# Designing a minibinder against a Chloroflexota DUF669 protein

The target is a DUF669 domain-containing protein from a Chloroflexota bacterium, and the sequence used may be only one domain of it.

Target sequence: MEEAYIPGDFNVEEEFKPEPLVPQGTYHGHVTAVSYDPDQNAVVWQITLNENGGVKSDGETPIDGSILYYRNFLPREGDENELTRDGRMTKRQAKINMLRRFCDAMGVDMSTPARIAEAIRNTEWVGLHVDVQVGIREYEGQVTNEIRRMTAVSFMGKEK

The site spans helices, strands and loops, including a charged stretch from Arg115 to Glu124 and a segment around Phe155. The binder is an 88-residue minibinder with three helices.

Starting design: MSEREQLQARLRAFFAEYGEELRSLLENASKLPPEEFAAKREELVARLAAIYGPRHALNELNRFRNAARKAPPGETFDEVVERFIRAQ

Predicted complex (target, then binder):
């Protein structure tokens, strides 16, 4: 059997263009979707950046309109049996503490699975105006933007 | 009157007019069809936008709901409202 001819003329190494990145910094955005990912057991927040101006790392793609994601990894069975890397608490307790701090920063109620499911069903958090700290993460040679911290904008700039 | 006191006064007027509607909406969140819940909430958000502006109204409604969640046992809706207003 003869080897099949593959039509076309391309070179992946010559034609590869990495995706432009949002520079590290703090940006304005709003929540455009919230969903639950059962594979990761995570609440997934889709954030669209807006009203920032500026361009990405390619010097031409606007920052505004960029879509970034933030995830809350929820407690799952077995987390109480594992310690965090530094050994200070169980993974369950760490996830609980992180979720509580996120709730306070965002002014949202994610206190129980039922409450989360209700809020997602009712789209209660879509439209929240947020500030996001954007960073760059490297994994297996790939670099991508990540949201390191997110807070809901308070009226007149006050904390509650 | 200061800007803070003006804000508090506008919020008192909002809760006097729409407080029971808001309470009922939140209590029935799991019972309403999602589109009906969203439509009723949008109406309340629009009224809060007259107080806070369109960019902050939804954020502050969510902060109110979160304050109600943190209420000590026995705190009434009206007491949550007063605590929220004073925190502004």
């Amino acid at each position: 059997m003869e080897e099949a001819y593959i039509p076309g003329d391309f070179n992946v190494e010559e034609e590869f263009k990495p995706e432009p990145l949002v520079p590290q910094g703090t940006y304005h955005g709003h929540v455009t979707a919230v969903s639950y990912d059962p594979d990761q057991n995570a609440v997934v927040w889709q954030i669209t950046l807006n009203e920032n101006g500026g361009v990405k790392s390619d010097g031409e793609t606007p920052i505004d309109g960029s879509i970034l994601y933030y995830r809350n990894f929820l407690p799952r069975e077995g987390d109480e049996n594992e310690l965090t890397r530094d050994g200070r608490m169980t993974k369950r307790q760490a996830k609980i503490n992180m979720l509580r701090r996120f709730c306070d920063a965002m002014g949202v109620d994610m206190s129980t699975p039922a409450r989360i499911a209700e809020a997602i069903r009712n789209t209660e958090w879509v439209g929240l105006h947020v500030d996001v700290q954007v960073g760059i993460r490297e994994y297996e040679g790939q670099v991508t933007n990540e949201i390191r911290r997110m807070t809901a904008v308070s009226f007149m700039g006050k904390e509650k | 009157m200061s800007e803070r006191e003006q804000l508090q006064a506008r919020l008192r007027a909002f809760f006097a007019e729409y407080g029971e509607e808001l309470r009922s909406l939140l209590e029935n969140a799991s019972k309403l069809p999602p589109e009906e819940f969203a439509a009723k909430r949008e109406e309340l958000v629009a009224r809060l936008a007259a107080i806070y502006g369109p960019r902050h109204a939804l954020n502050e409604l969510n902060r109110f709901r979160n304050a109600a969640r943190k209420a000590p046992p026995g705190e009434t809706f009206d007491e949550v409202v007063e605590r929220f207003i004073r925190a502004q």

The structures and binding effects described here come from computation, not measurement, and are at best plausible estimates. Each variant is compared with the best design so far, called the reference.

## 1. Variant R4F, E60S

Together, R4F and E60S are predicted to diminish binding sharply. The binder's Glu60, in helix 3, packs against the target's Phe155 and hydrogen-bonds to its backbone, whereas the short serine makes no lasting contact. Position 4 has no stable contact as either residue, so suspicion falls on E60S, although it is not isolated.

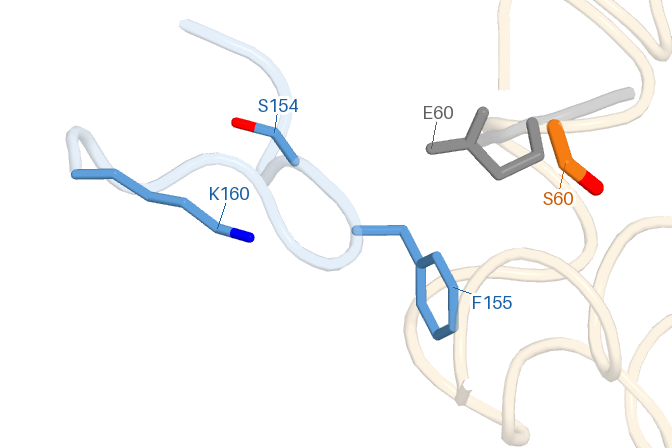
E60S near the target's Ser154, Phe155 and Lys160, with the old side chain in gray, the new one in orange and target residues in blue. These views use one predicted model apiece and draw its polar contacts as dashes; the description keeps to bonds found in a majority of the models.

## 2. Variant E60N

E60N alone is predicted to be very harmful. Asparagine only grazes the target's Phe155 and loses the backbone hydrogen bond. Being shorter than glutamate and uncharged, it probably cannot both lie against that residue and reach its backbone.

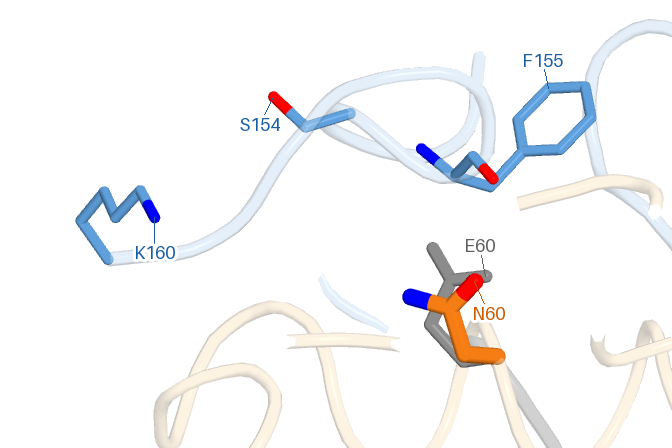
E60N beside the target's Ser154, Phe155 and Lys160.

## 3. Variant Q6E, P34G, L58A, R65K

The combination of Q6E, P34G, L58A and R65K underperforms in silico. Trimming the binder's Pro34 and Leu58 removes most of their packing on the target's Arg121 and on its Gly127 and Leu128, respectively. Lys65 rests against the target's Glu124 but lacks arginine's salt bridges to Glu118 and Glu124. Position 6 lies outside the interface, and no single edit can be blamed.

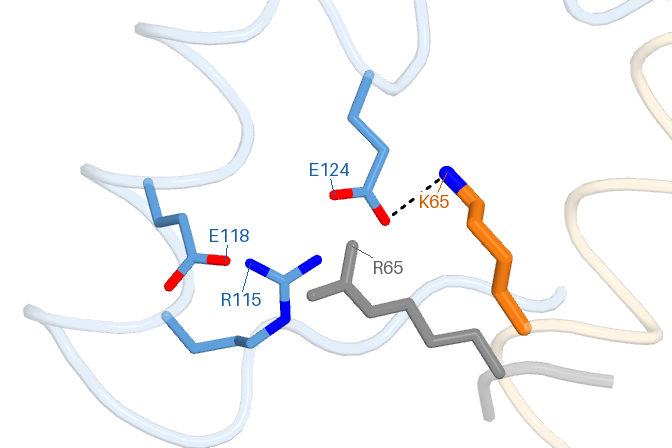
R65K among the target's Arg115, Glu118 and Glu124.

## 4. Variant E3Q, R63Q

Pairing E3Q with R63Q is expected to hurt. Position 3 gives up a faint contact with the target's Met156, while the binder's Gln63 gains a hydrogen bond to the backbone of the target's Gly107. Farther off, binder residues 29, 30 and 37 lose contacts with the target's Glu118 and Glu124, which may outweigh that gain.

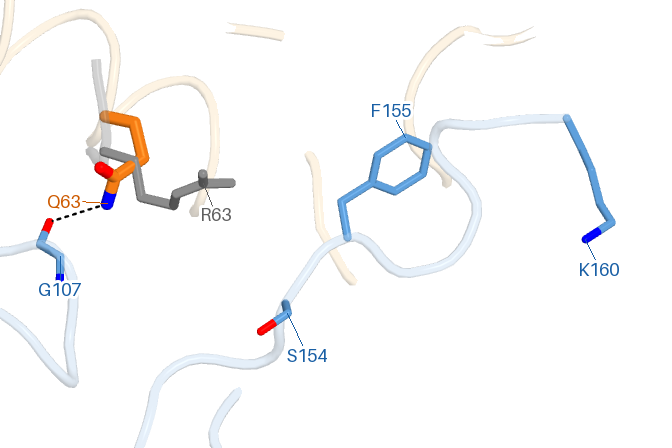
R63Q near the target's Gly107, Ser154 and Phe155.

## 5. Variant H56Y

H56Y is predicted to boost binding. In helix 3 of the binder, histidine packs against the target's Val153 and Phe155, and tyrosine keeps both while adding Ser154. The larger ring plausibly covers this segment better, offsetting contacts lost at binder positions 29 and 66. This variant becomes the reference.

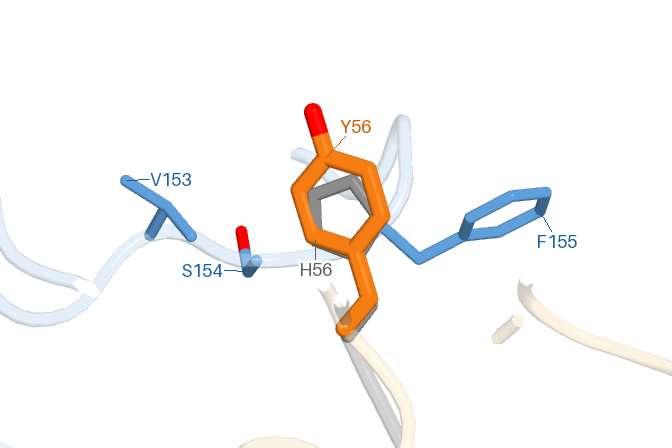
H56Y against the target's Val153, Ser154 and Phe155.

## 6. Variant L32V, P34G, N59D, R69Y

L32V, P34G, N59D and R69Y together are expected to hurt severely. No reliable bound arrangement emerges, so only the old contacts can be read. Binder residues 32 and 34 meet the target's Arg121, Asn59 hydrogen-bonds to the backbone of its His129 and Val153, and Arg69 pairs with its Asp109. Disturbing any of these could contribute.

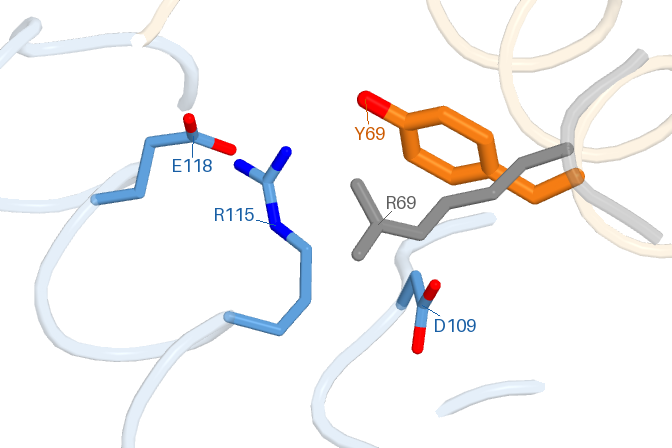
R69Y, laid onto the reference's pose, near the target's Asp109, Arg115 and Glu118.

## 7. Variant R65K, R69M

With R65K and R69M, the design outperforms the reference in silico. The binder's Lys65 keeps the salt bridge to the target's Glu124, gives up the one to Glu118, and avoids arginine's close approach to the positive Arg115. Met69 loses the salt bridge to the target's Asp109 and hardly meets it. Reduced repulsion may explain the gain, but neither edit is isolated. Both are carried forward.

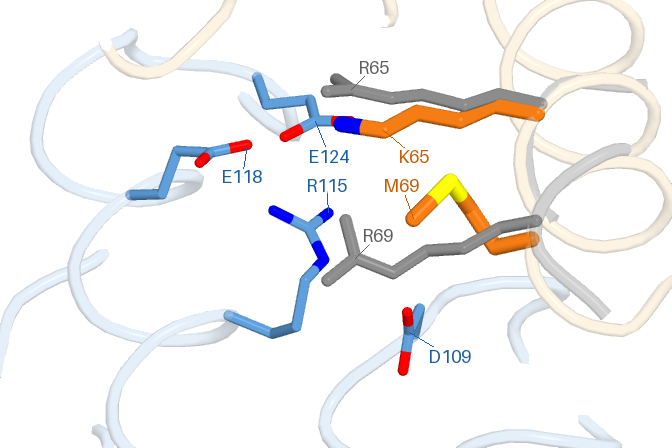
R65K and R69M with the target's Asp109, Arg115, Glu118 and Glu124.

## 8. Variant P34G

On its own, P34G is predicted to be very harmful. The binder's Pro34, at the start of helix 2, rests its ring on the target's Arg121, while glycine merely brushes Arg121 and Asn122. Glycine may also loosen a helix start that proline holds rigid.

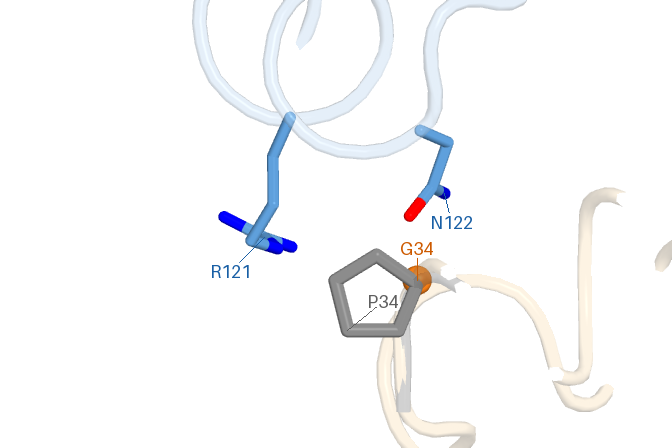
P34G beside the target's Arg121 and Asn122.

## 9. Variant L32K, P33Y, P34I, R41Q

The set L32K, P33Y, P34I and R41Q underperforms badly in silico. The binder's Ile34 makes only glancing contact with the target's Arg121, suggesting that nonpolar bulk cannot replace proline's shape. Gln41 loses arginine's hydrogen bonds to the backbone of the target's Thr123 and Glu124, and loop positions 32 and 33 offer little contact before or after. The edits' separate effects remain unresolved.

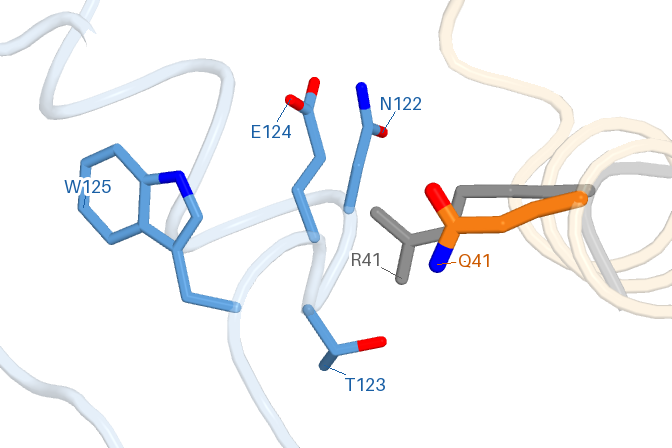
R41Q near the target's Asn122, Thr123, Glu124 and Trp125.

## 10. Variant L7I, P34E, N59Q, K70F

A steep drop in binding is predicted for L7I, P34E, N59Q and K70F, and the binder cannot be placed with confidence. K70F removes a positive charge near the target's Arg100, but the other edits alter residues that engage its Phe155, Arg121 and the backbone of His129 and Val153. The loss of Pro34 is one plausible cause.

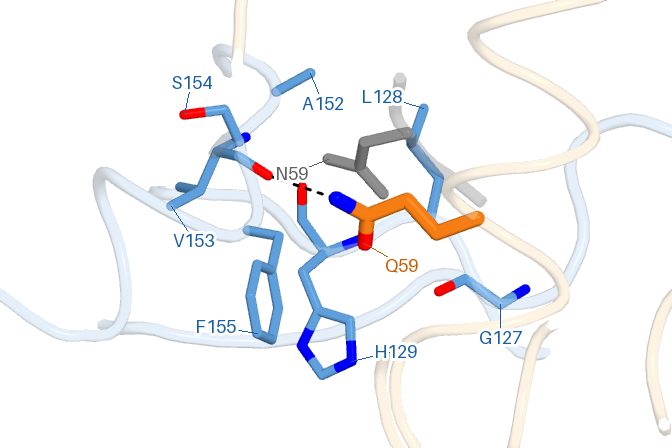
N59Q near the target's Leu128, His129 and Val153.

## 11. Variant Y56E

Y56E is expected to hurt greatly, leaving the complex without a dependable pose. In the reference, the binder's Tyr56 lies across the target's Val153, Ser154, Phe155 and Lys158. Glutamate might pair with that lysine, but it presumably cannot replace an aromatic ring on this partly nonpolar surface.

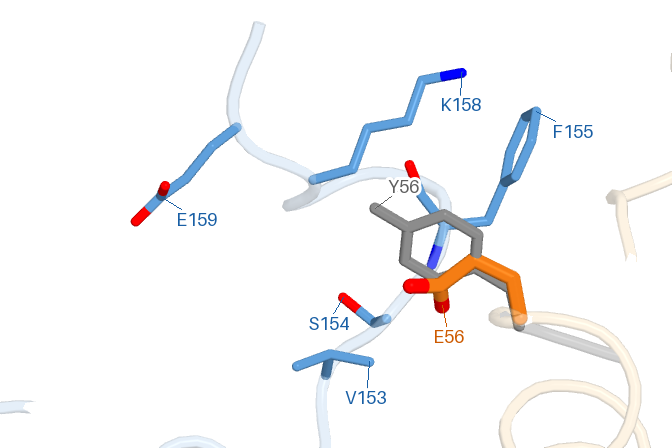
Y56E, laid onto the reference's pose, near the target's Val153, Ser154, Phe155 and Lys158.

## 12. Variant E60N, Q88N

E60N combined with Q88N is predicted to diminish binding substantially. The binder's Asn60 again has little hold on the target's Phe155, and its neighbour Arg63 loses hydrogen bonds to the backbone of the target's Ala152 and Val153. The terminal Gln88 has only a marginal contact with the target's Met156 to lose, so E60N is the likelier cause.

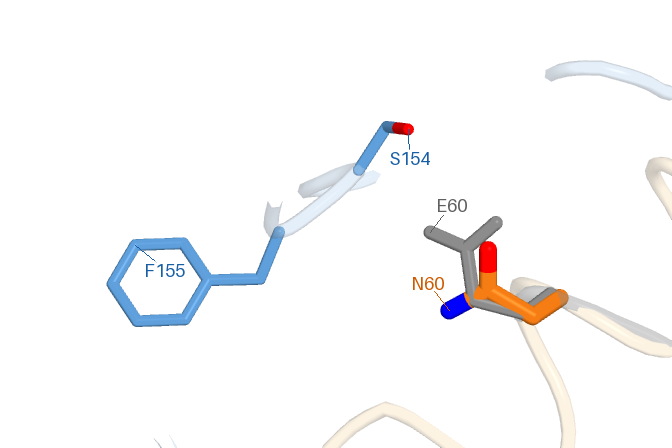
E60N beside the target's Ser154 and Phe155.

## 13. Variant N59D

N59D by itself is predicted to be severely harmful, with no trustworthy placement of the binder. Asn59 packs on the target's Leu128 and hydrogen-bonds to the backbone of His129 and Val153. Aspartate has nearly the same shape but cannot donate a side-chain hydrogen bond, and probably presses a negative charge against backbone oxygens. This edit could by itself account for variant 6.

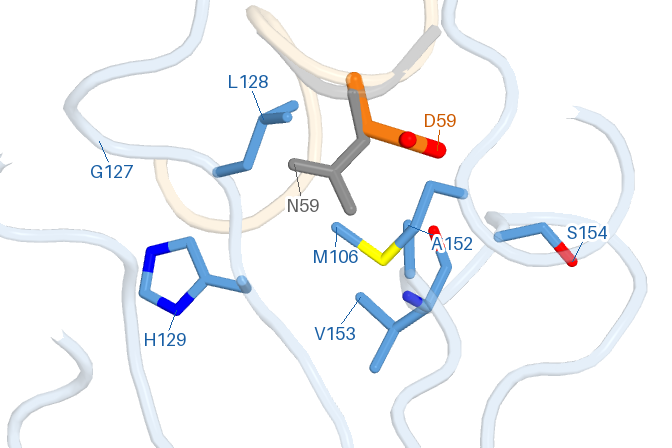
N59D, laid onto the reference's pose, near the target's Leu128, His129 and Val153.

## 14. Variant L32I, E60D

L32I with E60D falls far short of the reference in silico. The backbone of the binder's Ile32 gains a hydrogen bond to the target's Arg121. Asp60 keeps the bond to the backbone of the target's Phe155 but no longer packs on that residue, and the binder's Arg63 shifts away from the target's Val153 and Ser154.

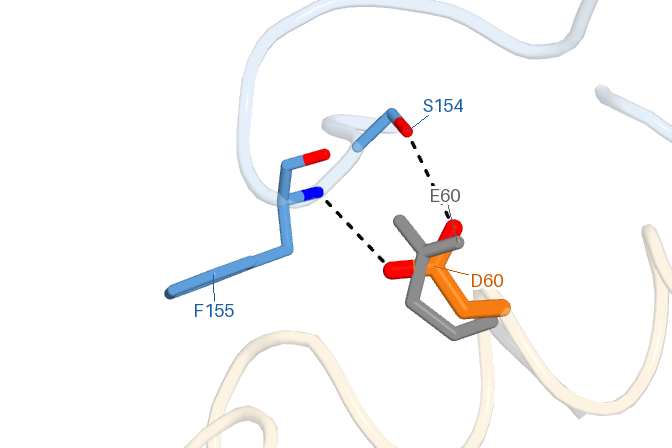
E60D beside the target's Ser154 and Phe155.

## 15. Variant E60D

Without the accompanying edit, E60D is still expected to hurt considerably. Aspartate retains the charge and the backbone hydrogen bond but packs on the target's Ser154 instead of Phe155, and the binder's Arg63 again loses its hold on Val153 and Ser154. Serine, asparagine and aspartate are all shorter than glutamate, which suggests that reach matters at position 60.

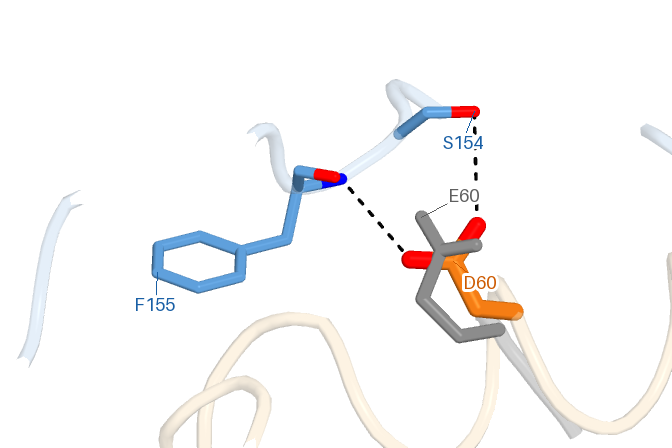
E60D with the target's Ser154 and Phe155.

## 16. Variant Y52H

Y52H is predicted to diminish binding markedly. Both residues, in helix 2 of the binder, pack on the target's Phe155, and the only other change is Arg63 moving from the target's Ser154 to Gly107. These contacts do not readily explain so large an effect, though the smaller, more polar histidine may be a poorer partner for phenylalanine.

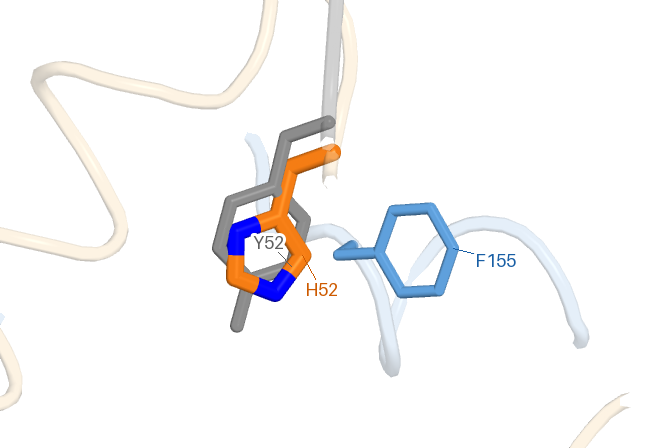
Y52H against the target's Phe155.

## 17. Variant A29S, R41Q, N66L, M69R

Together, A29S, R41Q, N66L and M69R are predicted to boost binding greatly. The hydroxyl of the binder's Ser29 adds a hydrogen bond to the target's Glu118, and Leu66 packs on the target's loop from Gly107 to Asp109, which asparagine only skims. The restored Arg69 forms salt bridges with the target's Asp109 and Glu124, despite lying near Arg115. Gln41 keeps a bond to the backbone of the target's Glu124 but not Thr123.

No edit can take sole credit, although the result shows that R41Q, also present in variant 9, is tolerated in this setting. This variant becomes the reference.

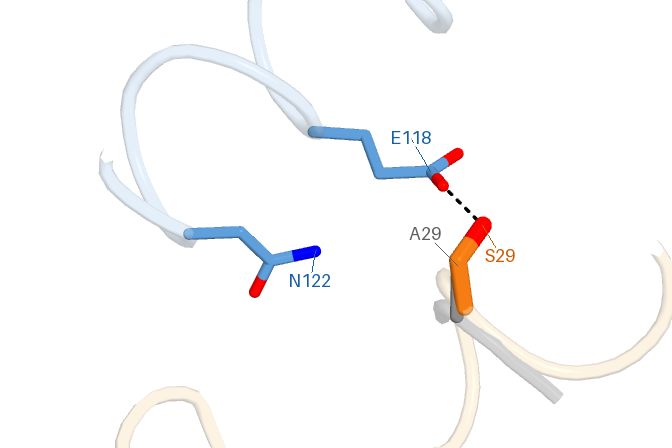
A29S beside the target's Glu118 and Asn122.

## The final design

Variant 17 is the best design overall, with a confidently modelled interface and binding predicted to be much better than the starting design's. It carries A29S, R41Q, H56Y, R65K and N66L, with position 69 back to its original arginine.

Final sequence: MSEREQLQARLRAFFAEYGEELRSLLENSSKLPPEEFAAKQEELVARLAAIYGPRYALNELNRFKLAARKAPPGETFDEVVERFIRAQ

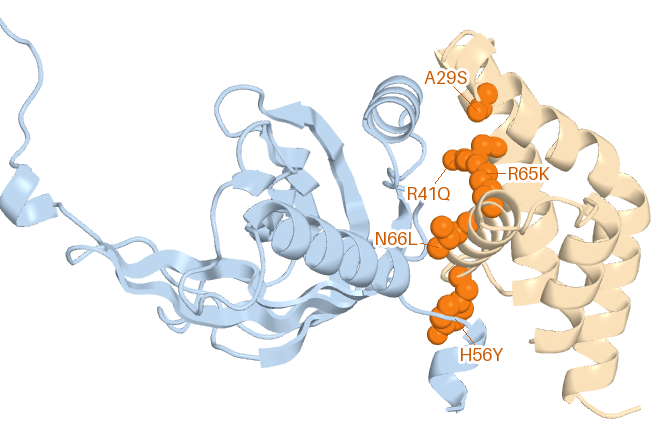
The final complex, with the target in pale blue, the binder in pale orange and side chains that differ from the start as orange spheres.

## What the target wants from a binder

The predictions favor enclosing the target's Phe155 with large side chains: tyrosines at binder positions 52 and 56, a full-length glutamate at 60, and Leu7 alongside. Nearby, they favor a neutral amide, Asn59, to bond with the target's backbone, supported by Leu58 and Arg63. At the target's Arg121, proline is preferred at binder position 34.

Evidence for the remaining positions comes from combined edits. It favors a small hydrogen-bond donor at binder position 29 for the target's Glu118, a nonpolar side chain at 66 for the Gly107 loop, and Lys65 and Arg69 opposite the target's Glu124 and Asp109.

The changes to avoid, by these predictions, are shortening Glu60, placing an acid at 56 or 59, shrinking Tyr52 to histidine and replacing Pro34. Even substitutions that look conservative, such as E60D and N59D, are expected to be costly on this surface.